# Mutating a minibinder against an anti-sigma factor antagonist

The target is an anti-sigma factor antagonist from Spirochaetota.

Target sequence: MDLVIEEKNGEGCDIVALSGRLNGASAPEFKQRIRQIVEGGKSRLILDMAGVSFIDSSGLSALISGLKATREAGGFLRLASLGSQVAAVIKLMMLDRVFDVYADVTAAMP

Starting binder, the first template: SSEFEEEIEDEEAEEVFEAVDDALTEEQKKYFAEAVEKAEKKVEKKGFSKEEEDKLYAEERKKLLKKLGPKLAKLYAKALEVLMEEQ

Here is the predicted structure of the unmutated complex.
Amino acid sequence: MDLVIEEKNGEGCDIVALSGRLNGASAPEFKQRIRQIVEGGKSRLILDMAGVSFIDSSGLSALISGLKATREAGGFLRLASLGSQVAAVIKLMMLDRVFDVYADVTAAMP
Amino acid sequence: SSEFEEEIEDEEAEEVFEAVDDALTEEQKKYFAEAVEKAEKKVEKKGFSKEEEDKLYAEERKKLLKKLGPKLAKLYAKALEVLMEEQ
């Protein structure tokens, strides 16, 4: 039920790998972790969402919060490897016009 | 018109999205989850073309926004518009 968040350094960016569910229970932890990363000087982020099986409206709000935090710091937040449920949420809410979505982490690299 | 919108930051759009999420009743959240599952299953099951998928999502989106009511649907549309604008 919980969300696992793992940070890895990349070339010119950092990869934040998510596993589990991004919902009302896990959204606060996700938002705090992204703020900590950005406050640490890392604002060019790729979210590896291959392990994310579920997102709801609270999780979507948390993603938007992360997008804002990285943009304010002059960076980006790129989404990679969306599963079918997450892709459906993004498409249904027309957020495929807002988020930069990539097939995998390699494609998302700057 | 766009001058005012150009002064609206991502921070304001985030606040609107959070407000919409906070205003959703448990019934509306359940409906949202069911709408997503319904769309996902239809796309997976039928092997839709891109045009058919777009039509499906447009239809389901219209139903979802109607369920939210005009107030929340308008707030959502405003927040989406702000997020799509480049600064």

All structures, and the effects of all mutations, are inferred by computation rather than measured.

## Mutant 1: E to R at position 40, L to I at position 80

Predicted affinity after these two mutations stands about level with that of the template, which is kept. Binder R40 gives up glutamate's hydrogen bonds to target S84 and the Q85 backbone, and rests against S84 and A88. Binder residue 80 shifts from target M94 to L95 and V98, so gains may offset losses.

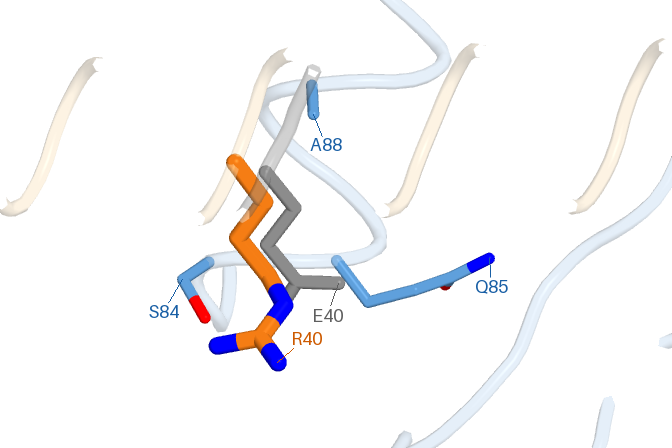
E to R at position 40, with the old side chain gray, the new one orange, and target S84, Q85 and A88 blue. In every panel, a dashed line is a polar contact in that particular model; the text counts only contacts that most of the models share.

## Mutant 2: V to Q at position 36

If this mutation were made, binding would be expected to suffer badly. Binder V36 lies against target Q85 and V89, whereas the mutant cannot be placed reliably. A longer, polar side chain may fit poorly beside V89.

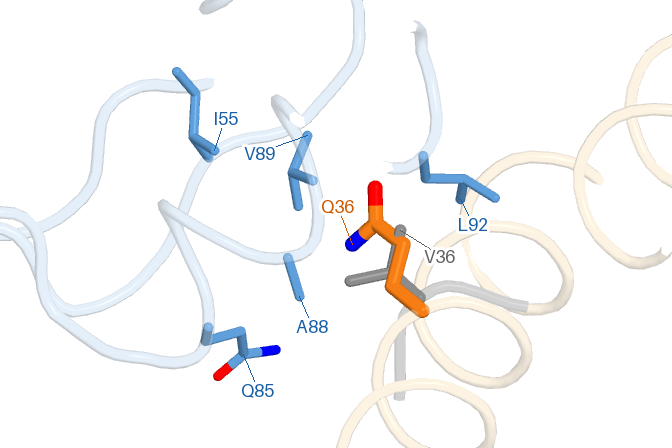
V to Q at position 36, near target Q85, A88 and V89.

## Mutant 3: A to I at position 35, D to G at position 54, L to F at position 80

These three mutations are evaluated together, and the result is a looser predicted binder than the template. Binder I35 makes fuller contact with target L92, and binder F80 keeps the contact with target M94. Binder G54 loses aspartate's salt bridge to target K91 and may also loosen its helix, but no single mutation can be blamed.

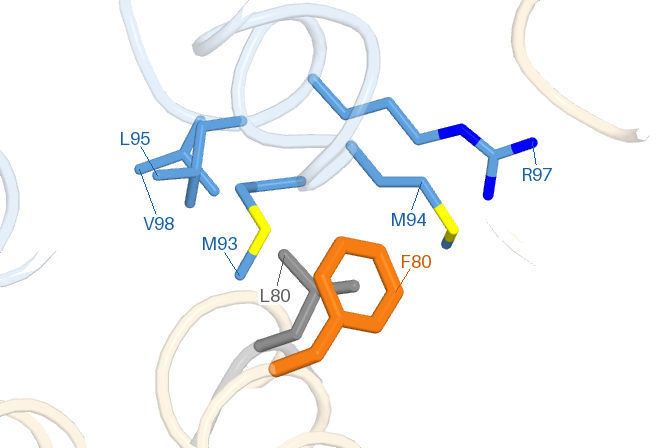
L to F at position 80, near target M94, L95 and V98.

## Mutant 4: F to L at position 17

With leucine here, modelled binding is worse. Both side chains touch target I64, so the contacts do not explain the drop.

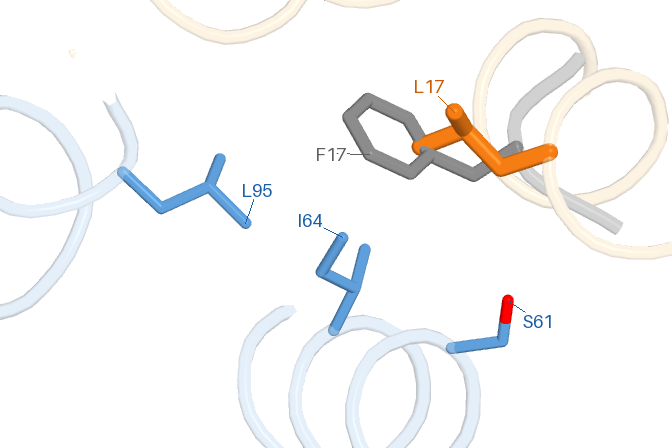
F to L at position 17, near target S61, I64 and L95.

## Mutant 5: D to I at position 21, F to V at position 32

For this double mutant, the interface is predicted to bind worse. Binder I21 still touches target S57 but cannot make aspartate's hydrogen bonds to S57 and S58. Binder F32 covers target D56, V89 and M93, while the small valine only grazes L92 and M93. Either loss could matter.

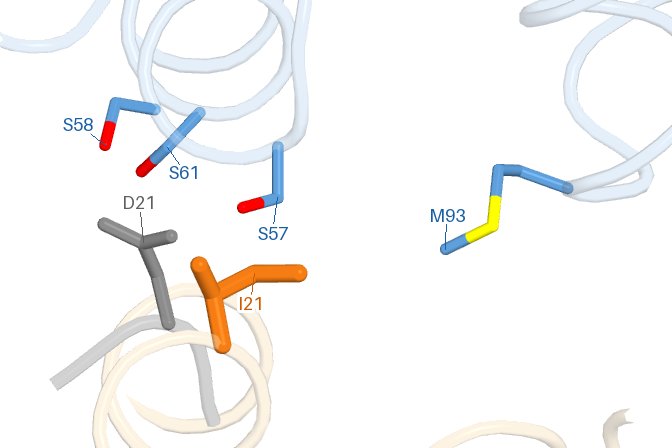
D to I at position 21, near target S57, S58 and S61.

## Mutant 6: A to Q at position 33

Next to the template, the glutamine mutant is predicted to bind far better. Binder A33 has no lasting contact, but Q33 reaches target F54, and its extra length probably helps by covering that aromatic loop residue. The backbone of binder D10 also gains a hydrogen bond to target K68. This mutant becomes the template.

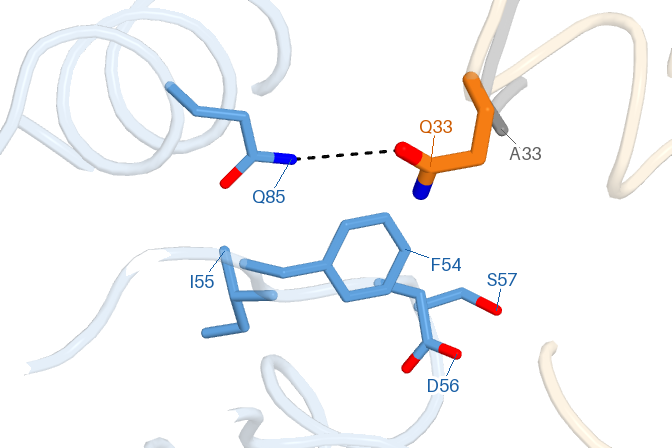
A to Q at position 33, near target F54, I55 and Q85.

## Mutant 7: E to S at position 40

Computed affinity after this mutation stands below that of the template. Serine still touches target S84 but appears too short to keep glutamate's hydrogen bonds or its contact with target Q85. Farther away, binder D21 lets go of target S58.

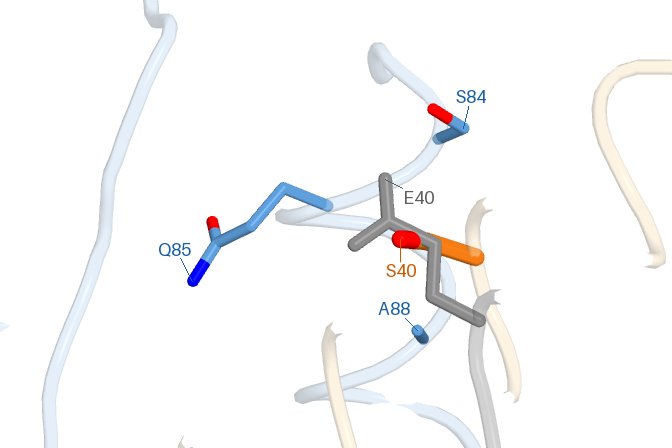
E to S at position 40, near target S84, Q85 and A88.

## Mutant 8: F to V at position 17, R to M at position 61, L to F at position 64

If these mutations were made, binding would be severely compromised, according to the prediction. In the template, binder F17 touches target I64, binder R61 hydrogen-bonds to the backbone of target K91 and L92, and binder L64 meets target L92 and M93. Methionine cannot replace those bonds, but the mutant's placement is too uncertain to show what causes the loss.

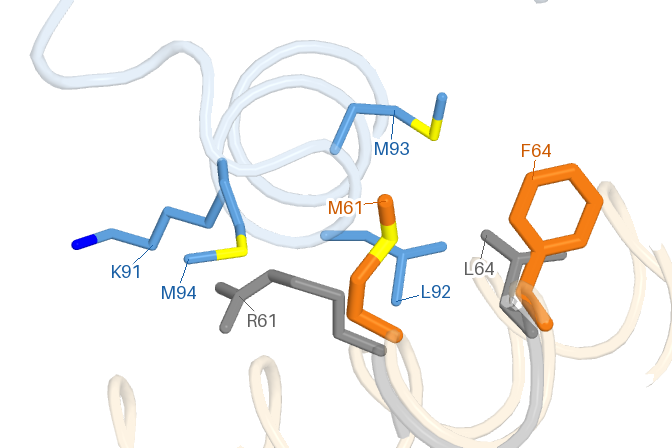
R to M at position 61 and L to F at position 64, near target K91, L92, M93 and M94.

## Mutant 9: Q to K at position 33

Lysine is evaluated here, and it gives a far looser predicted binder than the template. The contact with target F54 disappears and nothing stable replaces it. Length alone seems insufficient, and a neutral amide probably suits this spot better than a positive charge.

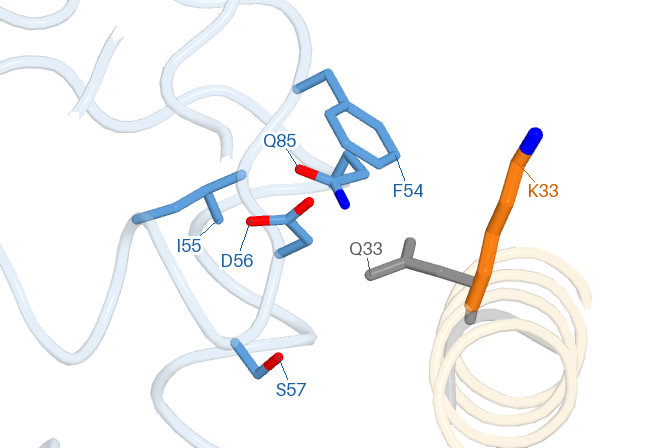
Q to K at position 33, near target F54, I55 and D56.

## Mutant 10: F to Y at position 32

Under this mutation, predicted binding is far worse. Binder F32 lies against target D56 and M93 in this template, and tyrosine keeps only M93. The added hydroxyl may lack room or a hydrogen-bonding partner.

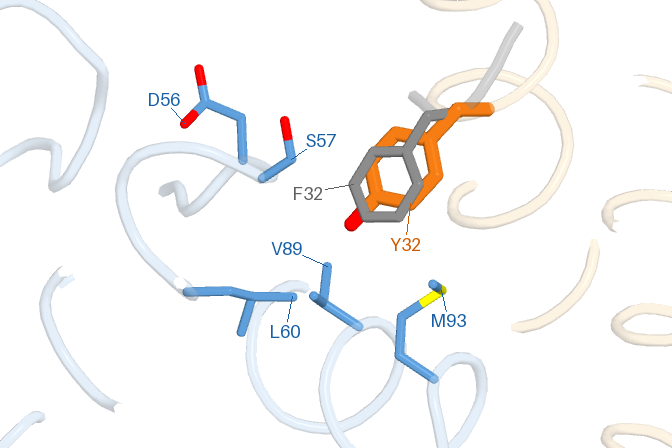
F to Y at position 32, near target D56, V89 and M93.

## Mutant 11: V to M at position 36

For the methionine mutant, the modelled interface binds far worse. The side chain moves from target Q85 and V89 to A88 and L92, and binder F32 loses target D56. A new salt bridge from binder E53 to target K91 does not compensate. Since glutamine also fares badly, the site probably needs a compact side chain.

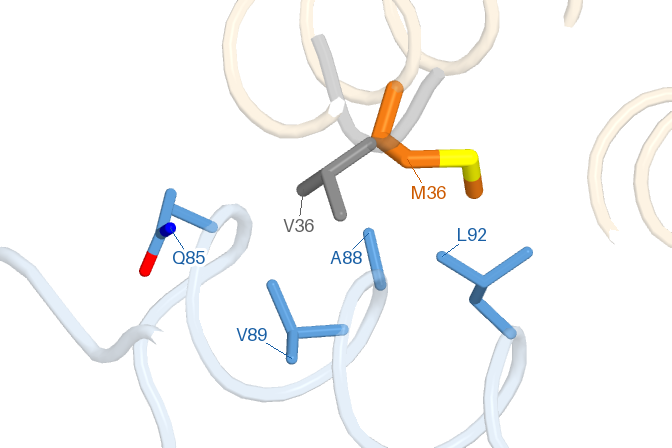
V to M at position 36, near target Q85, A88, V89 and L92.

## Mutant 12: E to S at position 40, E to Y at position 60

Next to the template, this double mutant is expected to bind far worse. Binder S40 loses glutamate's hydrogen bonds and only brushes target S84 and A88. The drop exceeds that for serine alone, suggesting an added cost from binder Y60. Its own contacts do not show why, as residue 60 hardly reaches target L92 before or after.

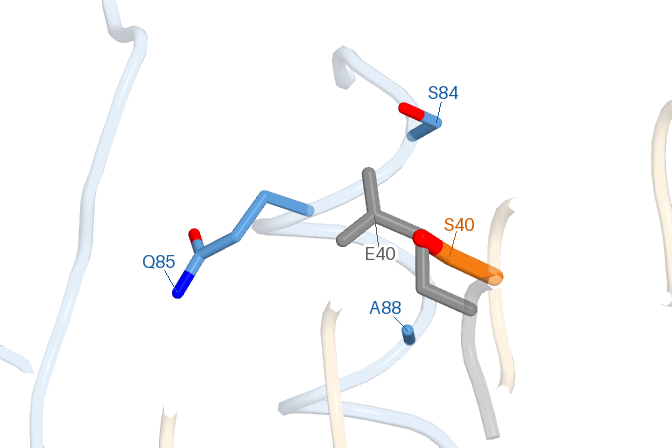
E to S at position 40, beside target S84, Q85 and A88.

## Mutant 13: E to Y at position 14, E to L at position 40

Predicted affinity after these mutations stands above that of the template. Binder residue 14 trades a hydrogen bond to target S65 for one to R71, and lays its new ring against target I64, L67 and K68. Binder E15 gains a salt bridge to that lysine. Binder L40 loses glutamate's hydrogen bonds but covers target S84, Q85 and A88, so bulk may matter more there than polarity. Neither mutation is isolated, and both enter the template.

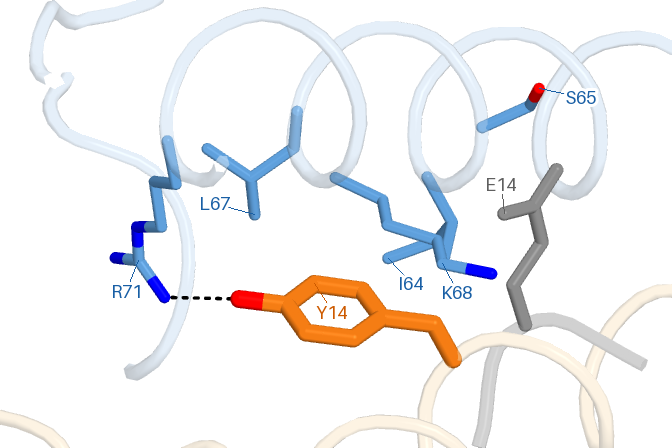
E to Y at position 14, near target I64, L67, K68 and R71.

## Mutant 14: L to K at position 80

If lysine were placed here, binding would be expected to weaken. It keeps leucine's contact with target M94 and adds L95, so lost contact is not the explanation. A charge may be costly beside these nonpolar residues, at least in this template.

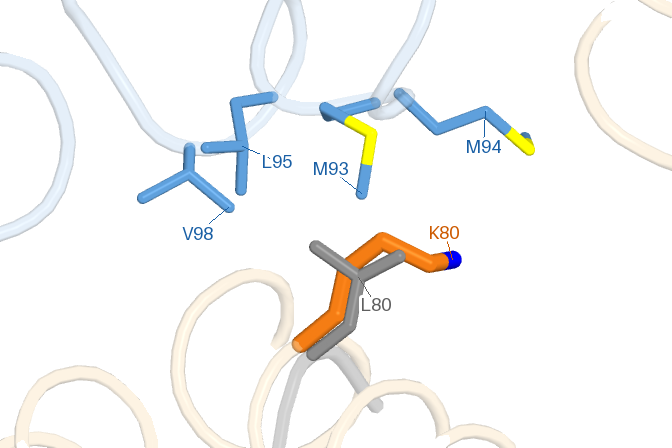
L to K at position 80, near target M94, L95 and V98.

## Mutant 15: F to M at position 17, D to F at position 21, F to M at position 32

Evaluated together, these mutations give a tighter predicted binder than the template. Binder F21 gives up aspartate's side-chain hydrogen bonds to target S57 and S58, but bonds to S57 through its backbone and spreads across target S57, L60, S61, M93 and L95. Binder D22 gains a hydrogen bond to target S61.

Both methionines touch less than the rings they replace: binder M17 keeps target I64 but loses L95, and binder M32 keeps target S57 but loses D56, V89 and M93. The new ring may take over the nonpolar surface they vacate, though its share of the gain is unknown. All three mutations enter the template.

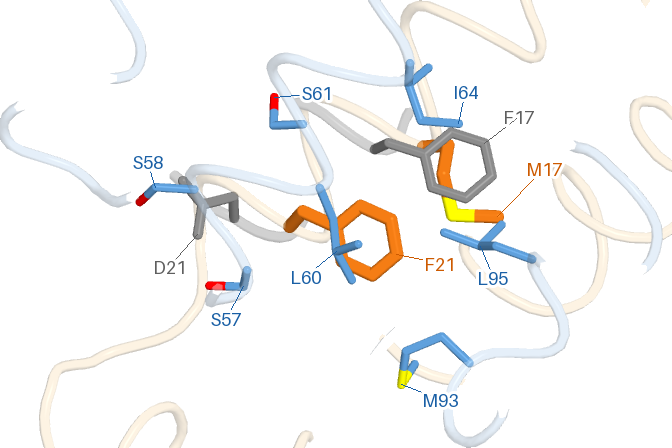
D to F at position 21 and F to M at position 17, near target S57, L60, I64, M93 and L95.

## Mutant 16: Y to D at position 31, E to K at position 60, L to K at position 80

Next to the template, this triple mutant is predicted to bind about equally well, and it is not carried forward. Binder residue 31 still has no lasting contact, residue 60 still skims target L92, and residue 80 still meets target M94. The earlier cost of binder K80 may be masked by the accompanying mutations or the changed template; the contacts do not settle this.

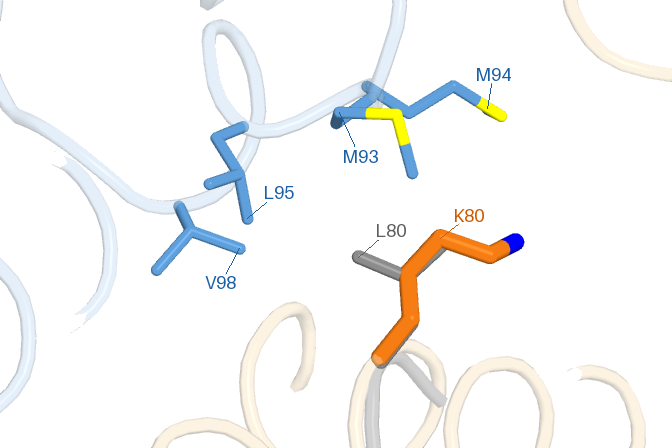
L to K at position 80, beside target M93, M94 and L95.

## The resulting design

Mutant 15 is the best design overall, with a confidently modelled interface and far better predicted binding than the start. Its new residues are Y14, M17, F21, M32, Q33 and L40.

Final sequence: SSEFEEEIEDEEAYEVMEAVFDALTEEQKKYMQEAVEKALKKVEKKGFSKEEEDKLYAEERKKLLKKLGPKLAKLYAKALEVLMEEQ

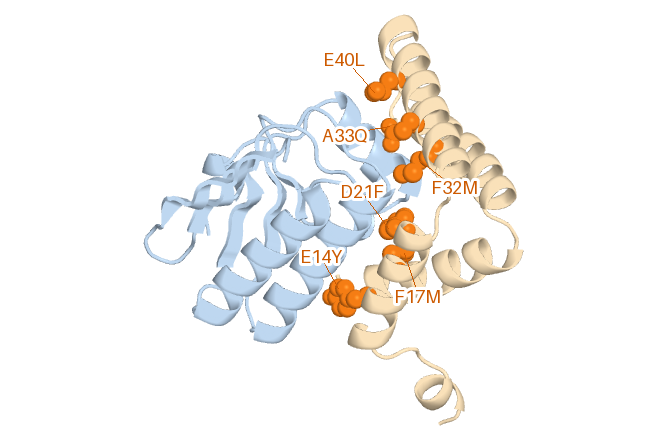
The whole final complex, with the target pale blue, the binder pale orange, and side chains that differ from the start as orange spheres.

## What this target wants from a binder

The predictions most clearly favor glutamine at binder position 33, which in the final design lies against target F54 and hydrogen-bonds to target Q85 and the I55 backbone. Nearby, they favor a compact valine at 36 against target V89, and something larger than serine at 40 against target S84 and A88.

They also favor aromatic rings, though only tested in combinations: tyrosine at 14, spanning target I64 to R71, and phenylalanine at 21, over target L60, M93 and L95, with methionines at binder 17 and 32.

Binder D54, Y57, R61, L64, Y76 and L80 hold target K91 through M94 in both the starting and final designs, using a salt bridge, hydrogen bonds to the backbone and nonpolar packing. Most are not tested singly, but no mutant altering them improves predicted binding.

The single mutations that the predictions disfavor are lysine at 33, glutamine or methionine at 36 and tyrosine at 32, followed by serine at 40, leucine at 17 and, depending on context, lysine at 80.